# Nanobody designs against an Alcaligenaceae antitoxin

The target is the antitoxin Xre/MbcA/ParS-like toxin-binding domain-containing protein from Alcaligenaceae.

Target sequence: MSTTALLEEQRRVKEIARQIFGNEQKTTRWFTTPKERFGGRSPQQMSETTEGLQQVEQLLIALQEGYF

Starting nanobody, numbered sequentially along the chain: QVQLQESGGGLVQAGGSLRLSCAASGSIISISVAGWYRQAPGKEREFVAGISRSGRTQYADSVKGRFTISRDNAKNTVYLQMNSLKPEDTAVYYCAVLETGVENGLYLEESDYDYWGQGTQVTVSS

Co-folded model of the target and the binder:
């Protein structure tokens, strides 16, 4: 995946998170907080690769379970 | 600015019941997701039950069919009805609250919650 394509996917995934968490502060907190499920990496750190970003998106979908 | 206070813990014989309460006080809030966690001595804190704003509930496998989470929005209070208690249910029980659109608390980690209670001890004797 090109750098531009990865950046576009990161923006899309962050928008999913904004819809779930309702404001920028909570969204940023979630993205910057280390997660046990990610071996101590934050969702922001996971998002630096295509595979990690897919895992972040899957987690957000599971949290939403259904609709935003 | 929000404080959570658990109550209802205590000593009970195996097979007995307890009802835990978690009262939210402080600033005006809308409890979106509430969860109960527990920690036994020497073990990691574990998820017990969660309830979303829409009323969707989730339970750890070890408590399904025995525990029921519920909420009373007028009182800003969340409950955990614990029936058929076993010695392995012995733990400090904590409530936690998150103000979001999350619908499945099984995928939340402890760091995701906005507020935590101080805990209430439940001891189940054989």

All structures and effects on binding here are a prediction model's estimates, not measurements.

## G105L

The first design puts leucine at G105, a residue in the nanobody's CDR3 loop with no steady target contact. The result is a predicted gain, and G105L enters the baseline. The leucine lies against the target's I20 and L63, probably covering hydrophobic surface that glycine cannot reach. Its neighbours adjust: binder L98 meets target F21 and binder V102 moves from L63 to I20, while binder E99 loses its salt bridge to target K26.

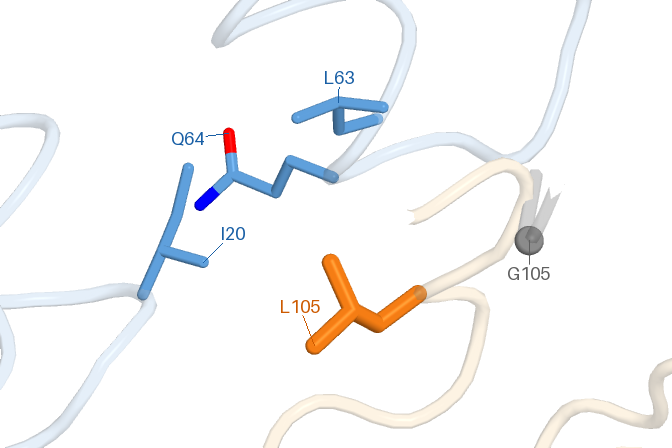
G105L with the old binder laid onto the new pose, showing the old residue in gray, the new one in orange and target I20, L63 and Q64 in blue. These views use one predicted model apiece and draw its polar contacts as dashes; a bond that most other predictions lack is treated as absent in the text.

## L105W

Tryptophan now takes the place of the leucine resting on target I20 and L63. This is expected to reduce affinity, so leucine stays. W105 finds no steady contact, and binder L98 and V102 let go of target F21 and I20. The site seems to suit a medium aliphatic side chain better than either glycine or a broad, rigid ring.

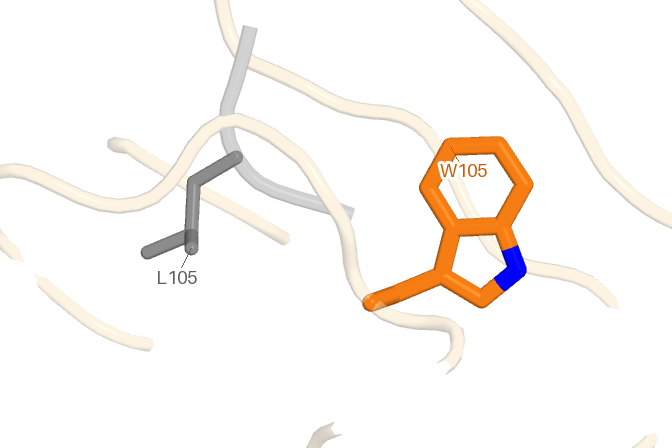
L105W with the old binder laid onto the new pose and no target residue close enough to draw.

## L106M

Binder L106, which forms a backbone hydrogen bond with target L63, becomes methionine. The replacement is predicted to impair binding and is dropped. The bond survives, and target G66 exchanges a hydrogen bond with binder N104 for contacts with R56 in CDR2. These small differences do not clearly explain the loss.

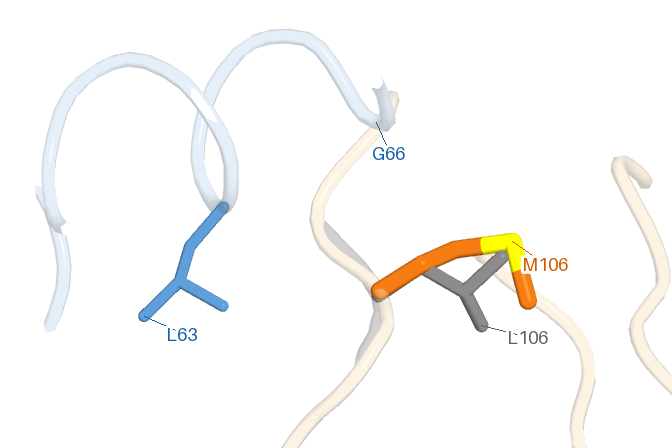
L106M beside target L63 and G66.

## L106W+D114A

This design pairs tryptophan at the same position with alanine at binder D114, which forms salt bridges with target K26 and R29. Together they give a predicted loss, and neither is kept. The pose shifts and W106 has no steady contact. A114 touches target F21 and hydrogen-bonds to K26 through its backbone, but cannot replace the salt bridges. Either the lost charge or the added bulk could be responsible.

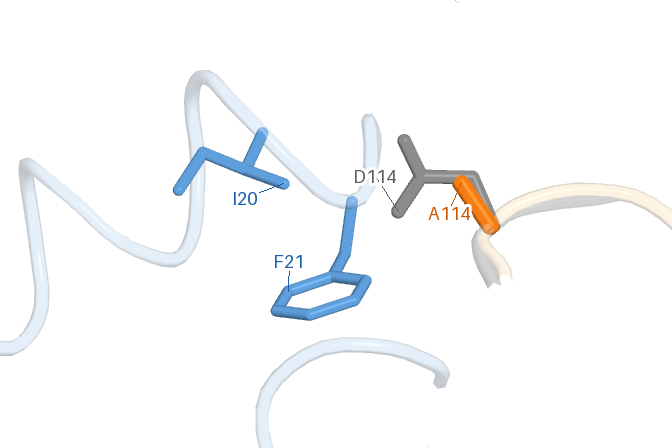
D114A near target I20 and F21, with the old binder laid onto the new pose.

## I31S

In the binder's CDR1, I31 has no steady contact with the target and is replaced by serine. The change is predicted to be helpful and joins G105L in the baseline. Serine makes no steady contact either, and binder T100 comes away from target F21. The contacts do not account for this gain, though an indirect effect on the loops is possible.

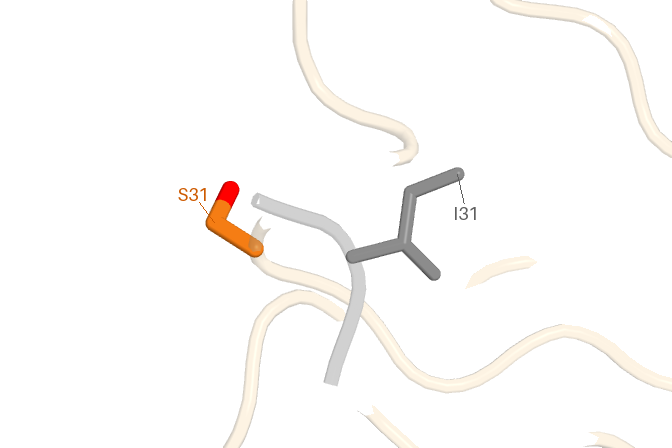
I31S, with no target residue near enough to be drawn.

## T100S

Binder T100 hydrogen-bonds to the backbone of target I20. Trimming it to serine is expected to enhance affinity, and the baseline takes up T100S. S100 sits against target F21, while binder G101 regains a backbone bond to I20 that it had at the start. Binder E103 and N104 also settle against target Q64 and G66. Removing threonine's methyl branch may let the loop lie closer along the target.

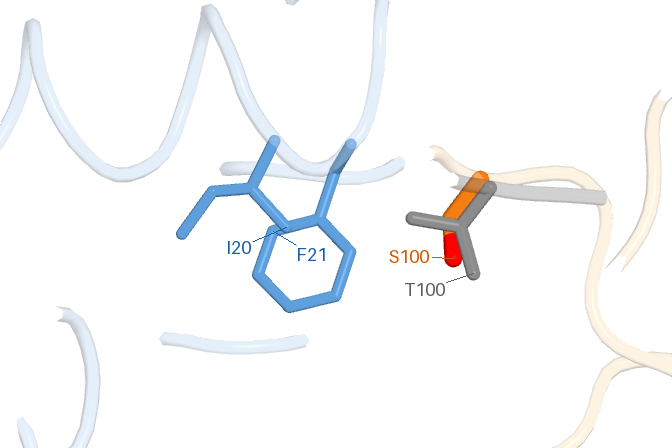
T100S next to target I20 and F21.

## S100P

Next, the serine against target F21 becomes proline. A large predicted loss follows, and serine is retained. Proline still touches F21, but binder G101 loses its bond to target I20, and binder R56 leaves target G66 and Y67. The ring probably restricts the backbone where it needs to turn toward I20, so touching F21 is not enough.

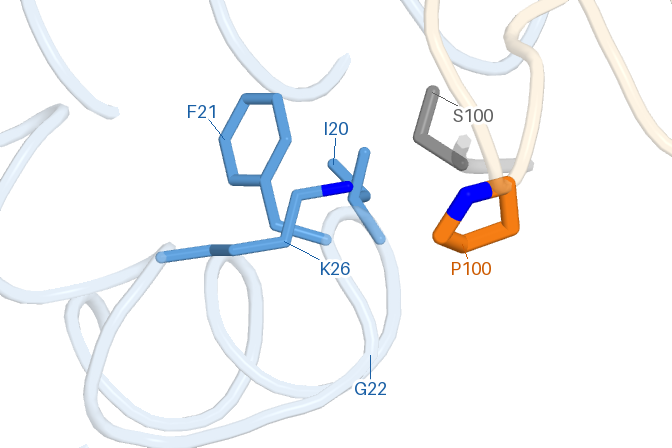
S100P with target I20, F21, G22 and K26.

## S100T+E109D

Here binder S100, beside target F21, reverts to threonine, and binder E109 shortens to aspartate. E109 lies along target K35 and E36 and hydrogen-bonds to the backbone of E36 and R37, despite the nearby negative charge of E36. The pair is predicted to impair binding severely and is discarded. D109 trades those contacts for salt bridges with K35 and R37. T100 again bonds to target I20 as binder G101 loses its hold there. This design alone cannot apportion the loss.

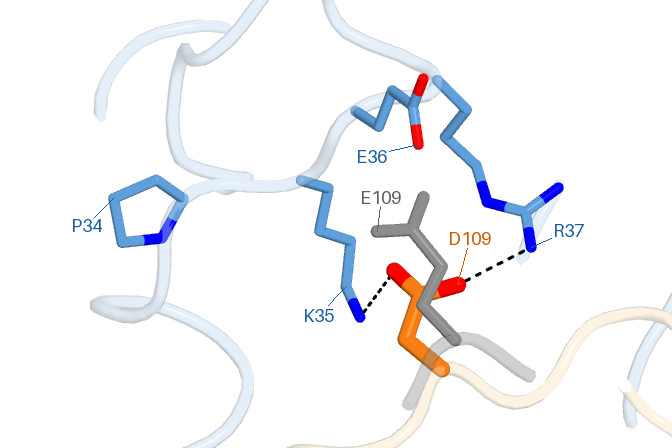
E109D in the double replacement, with target P34, K35, E36 and R37.

## E109D alone

Aspartate now replaces the binder glutamate that grips the backbone of target E36 and R37, with S100 left in place. It is predicted to be harmful, though less so than the pair, and E109 stays. D109 forms a salt bridge with target K35 but lacks the backbone bonds, probably because it is one methylene too short. The steeper loss for the pair suggests that threonine at 100 carries its own cost.

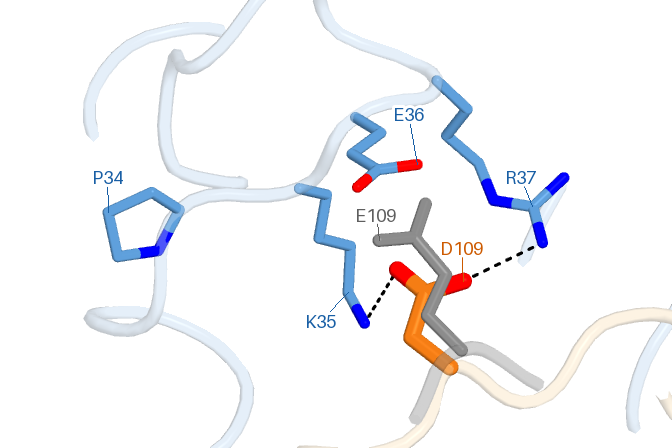
E109D alone, facing target P34, K35, E36 and R37.

## L108T

Binder L108 rests on target L63, and this design makes it threonine. Affinity is expected to fall sharply, so the baseline keeps leucine. T108 only grazes L63, and the pose shifts, taking binder S100 off target F21 and binder R56 off target G66 and Y67. A shorter, more polar side chain apparently cannot supply the hydrophobic contact that seats the loop.

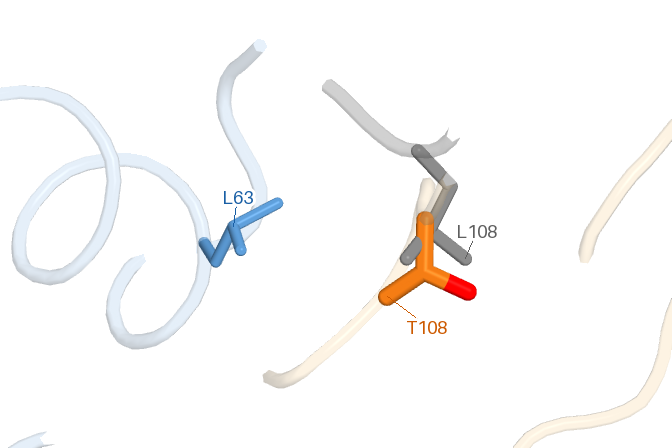
L108T opposite target L63.

## S111P

Proline replaces binder S111, which only brushes target T33, P34 and K35. This brings a predicted loss and is not carried forward. P111 makes firmer contact with T33, but the pose moves, and binder E99 and S100 lose their contacts with target K26 and F21. The backbone constraint may cost more across the loop than the local contact returns.

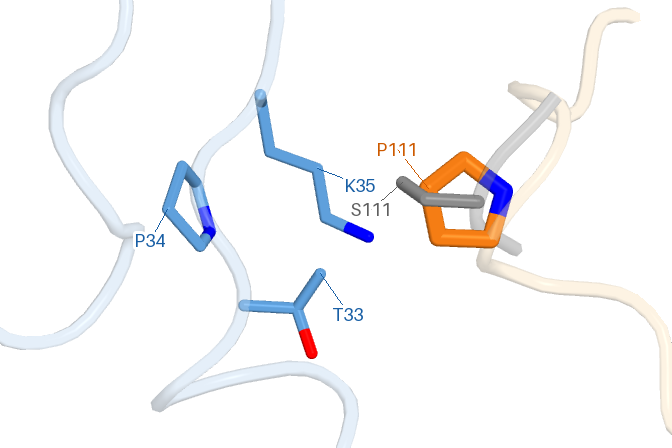
S111P beside target T33, P34 and K35.

## S100K+L108F

Two binder residues grow at once: S100, against target F21, becomes lysine, and L108, against target L63, becomes phenylalanine. The combination is predicted to be very harmful and is set aside. The model cannot place this binder with confidence, so there are no reliable contacts to interpret or grounds for blaming one replacement.

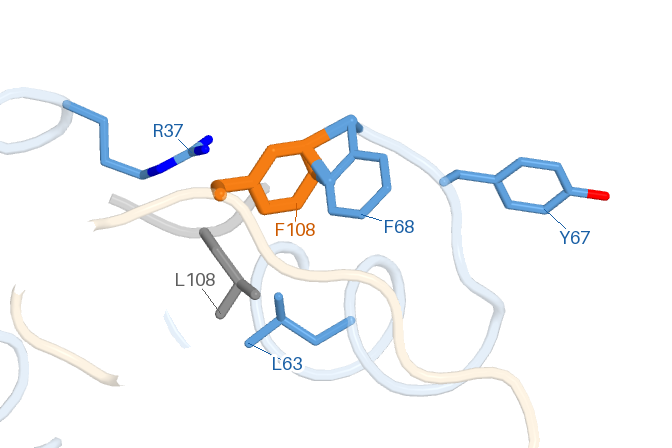
L108F in the double replacement, with target R37, L63, Y67 and F68.

## L108F alone

With S100 unchanged, phenylalanine replaces the binder leucine on target L63. This too is a large predicted loss, and L108 remains. The ring meets target F68 instead of L63, and the shifted pose separates binder S100 from target F21. Since threonine also fares badly, the position probably needs leucine's size and shape as well as its hydrophobicity. Phenylalanine suffices for a large loss, leaving the effect of S100K unknown.

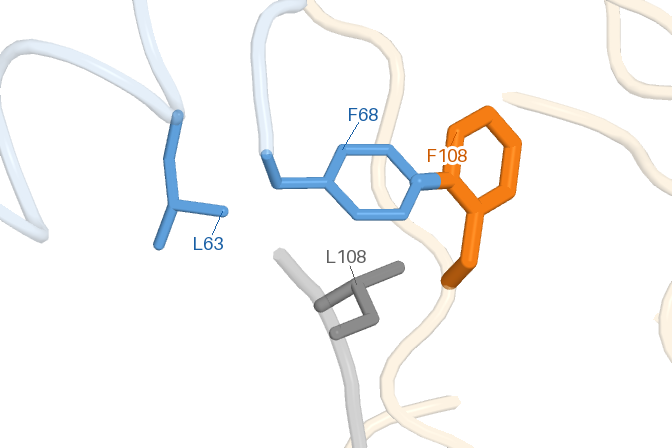
L108F alone, with target L63 and F68.

## N104Y

Binder N104 makes a backbone hydrogen bond with target L63 and lies against L63, G66 and Y67. Tyrosine here is predicted to be harmless but no improvement, so the baseline stands. Y104 keeps the bond and spreads across target L63, Q64, E65 and G66, while binder R56 leaves target G66 and Y67 and binder Y107 leaves target L59. The gains and losses may cancel, and the backbone bond evidently tolerates either side chain.

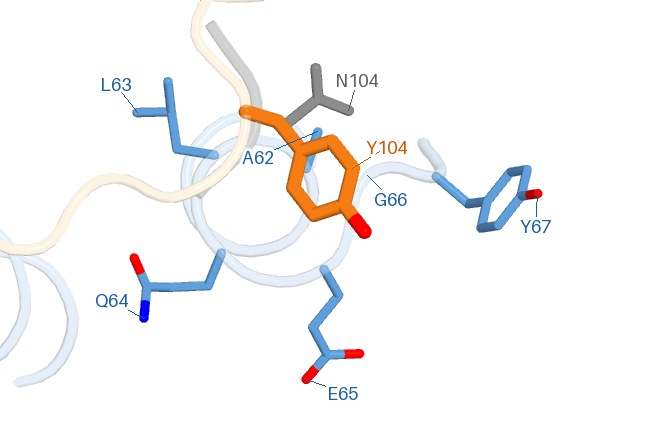
N104Y along target A62, L63, Q64, E65, G66 and Y67.

## G101S+S111I

Serine replaces binder G101, whose backbone bonds to target I20, and isoleucine replaces binder S111, at the edge of target T33, P34 and K35. The design is predicted to improve binding, and both replacements enter the baseline. S101 preserves the backbone bond, and I111 leans on T33. Isoleucine may offer that contact without proline's constraint, and serine may steady the loop, but neither is tested alone, so the credit belongs to the pair.

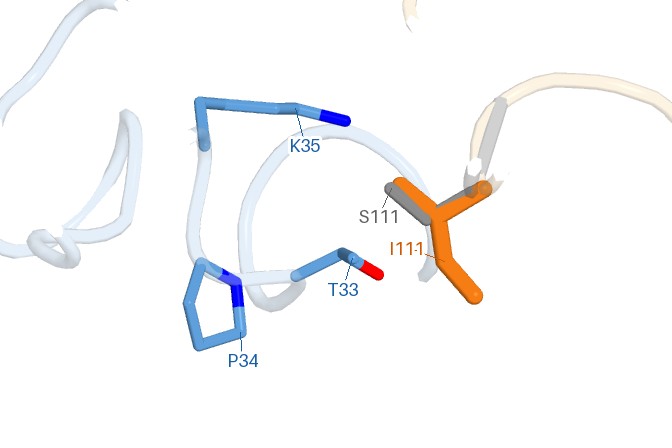
S111I in the double replacement, with target T33, P34 and K35.

## E109D with S101 and I111 in place

In the updated baseline, binder E109 still lies along target K35 and E36 and bonds to the backbone of E36 and R37. Shortening it to aspartate is once more expected to reduce affinity, and glutamate is kept. D109 forms salt bridges with K35 and R37, and binder S101 adds a hydrogen bond to target I20. Reaching the backbone of this target loop appears to matter more than pairing with its positive charges.

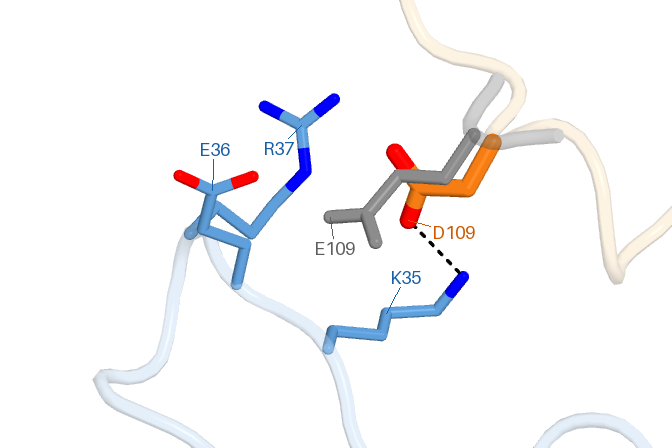
E109D near target K35, E36 and R37.

## L108F with S101 and I111 in place

Phenylalanine is also tried on this baseline, where binder L108 still touches target L63. The predicted loss is again large, and leucine stays. No reliable pose emerges, so the contacts offer no explanation, though the result agrees with the earlier preference for leucine.

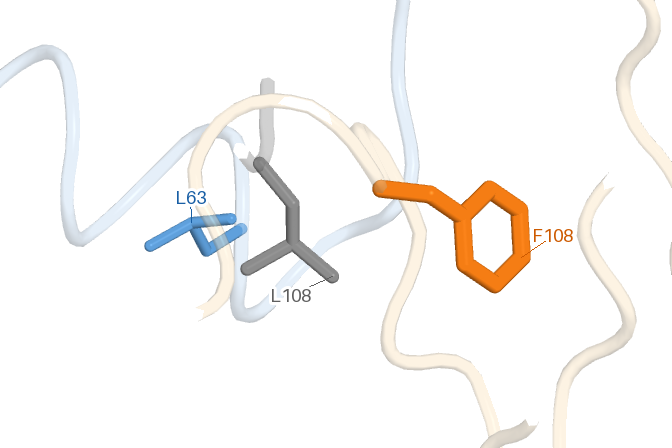
L108F shown with target L63.

## Y107T

Binder Y107 spans target R37, L59, A62 and L63, and this design cuts it down to threonine. The replacement is predicted to impair binding and is not adopted. T107 makes only glancing contact with those residues, and new contacts from binder N104 to target A62 and L63 do not compensate. Tyrosine's ring probably provides the breadth needed to cover the helix surface and reach R37.

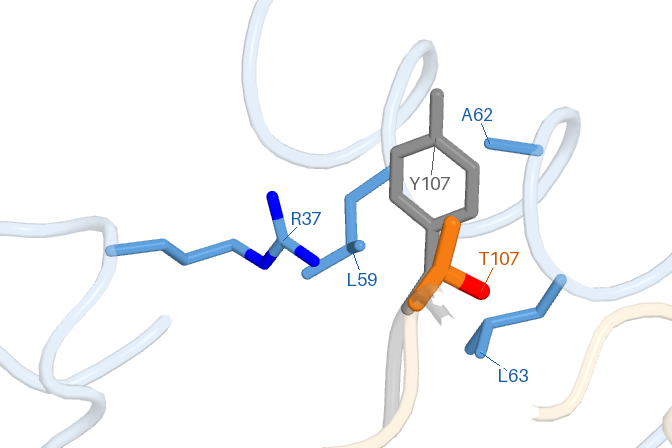
Y107T facing target R37, L59, A62 and L63.

## The final design

The best design is I31S+T100S+G101S+G105L+S111I. It shows a large predicted gain over the starting nanobody, and its interface is modelled with confidence.

Final sequence: QVQLQESGGGLVQAGGSLRLSCAASGSIISSSVAGWYRQAPGKEREFVAGISRSGRTQYADSVKGRFTISRDNAKNTVYLQMNSLKPEDTAVYYCAVLESSVENLLYLEEIDYDYWGQGTQVTVSS

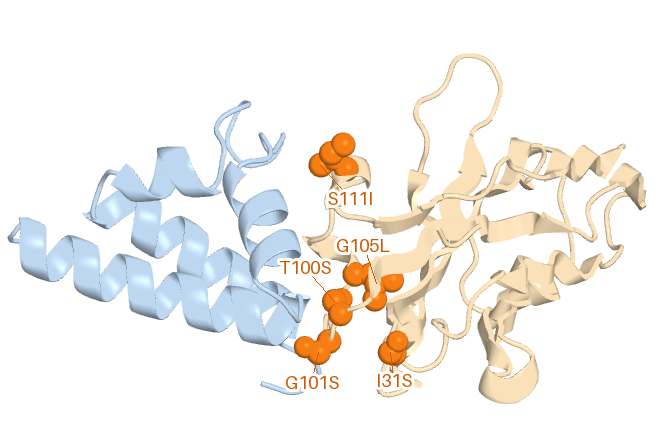
The final complex, with the target in pale blue, the binder in pale orange and side chains that differ from the start as orange spheres.

## What this target wants from a binder

The predictions favor a CDR3 that covers the hydrophobic helix surface around target L63, with leucine at binder 108 and a broad side chain such as tyrosine at 107. Leucine is also preferred at 105 and 106, although neither is among the final model's steady contacts. A small serine at binder 100 suits target F21, and the loop's backbone bonds to target I20 through S101 and to L63 through E103 and N104.

Around this centre, the predictions favor glutamate at binder 109, long enough to reach the backbone of target E36 and R37. Binder D112 pairs with target K35, and D114 with K26 and R29, though neither aspartate is tested alone. Isoleucine at 111, against target T33, is favored together with S101, and serine at 31 helps without an evident contact.

The replacements to avoid, on these predictions, are proline at binder 100 or 111, threonine at 100, 107 or 108, tryptophan at 105, methionine at 106, phenylalanine at 108 and aspartate at 109. A new contact or salt bridge seems of little value when it displaces the loop or its backbone hydrogen bonds.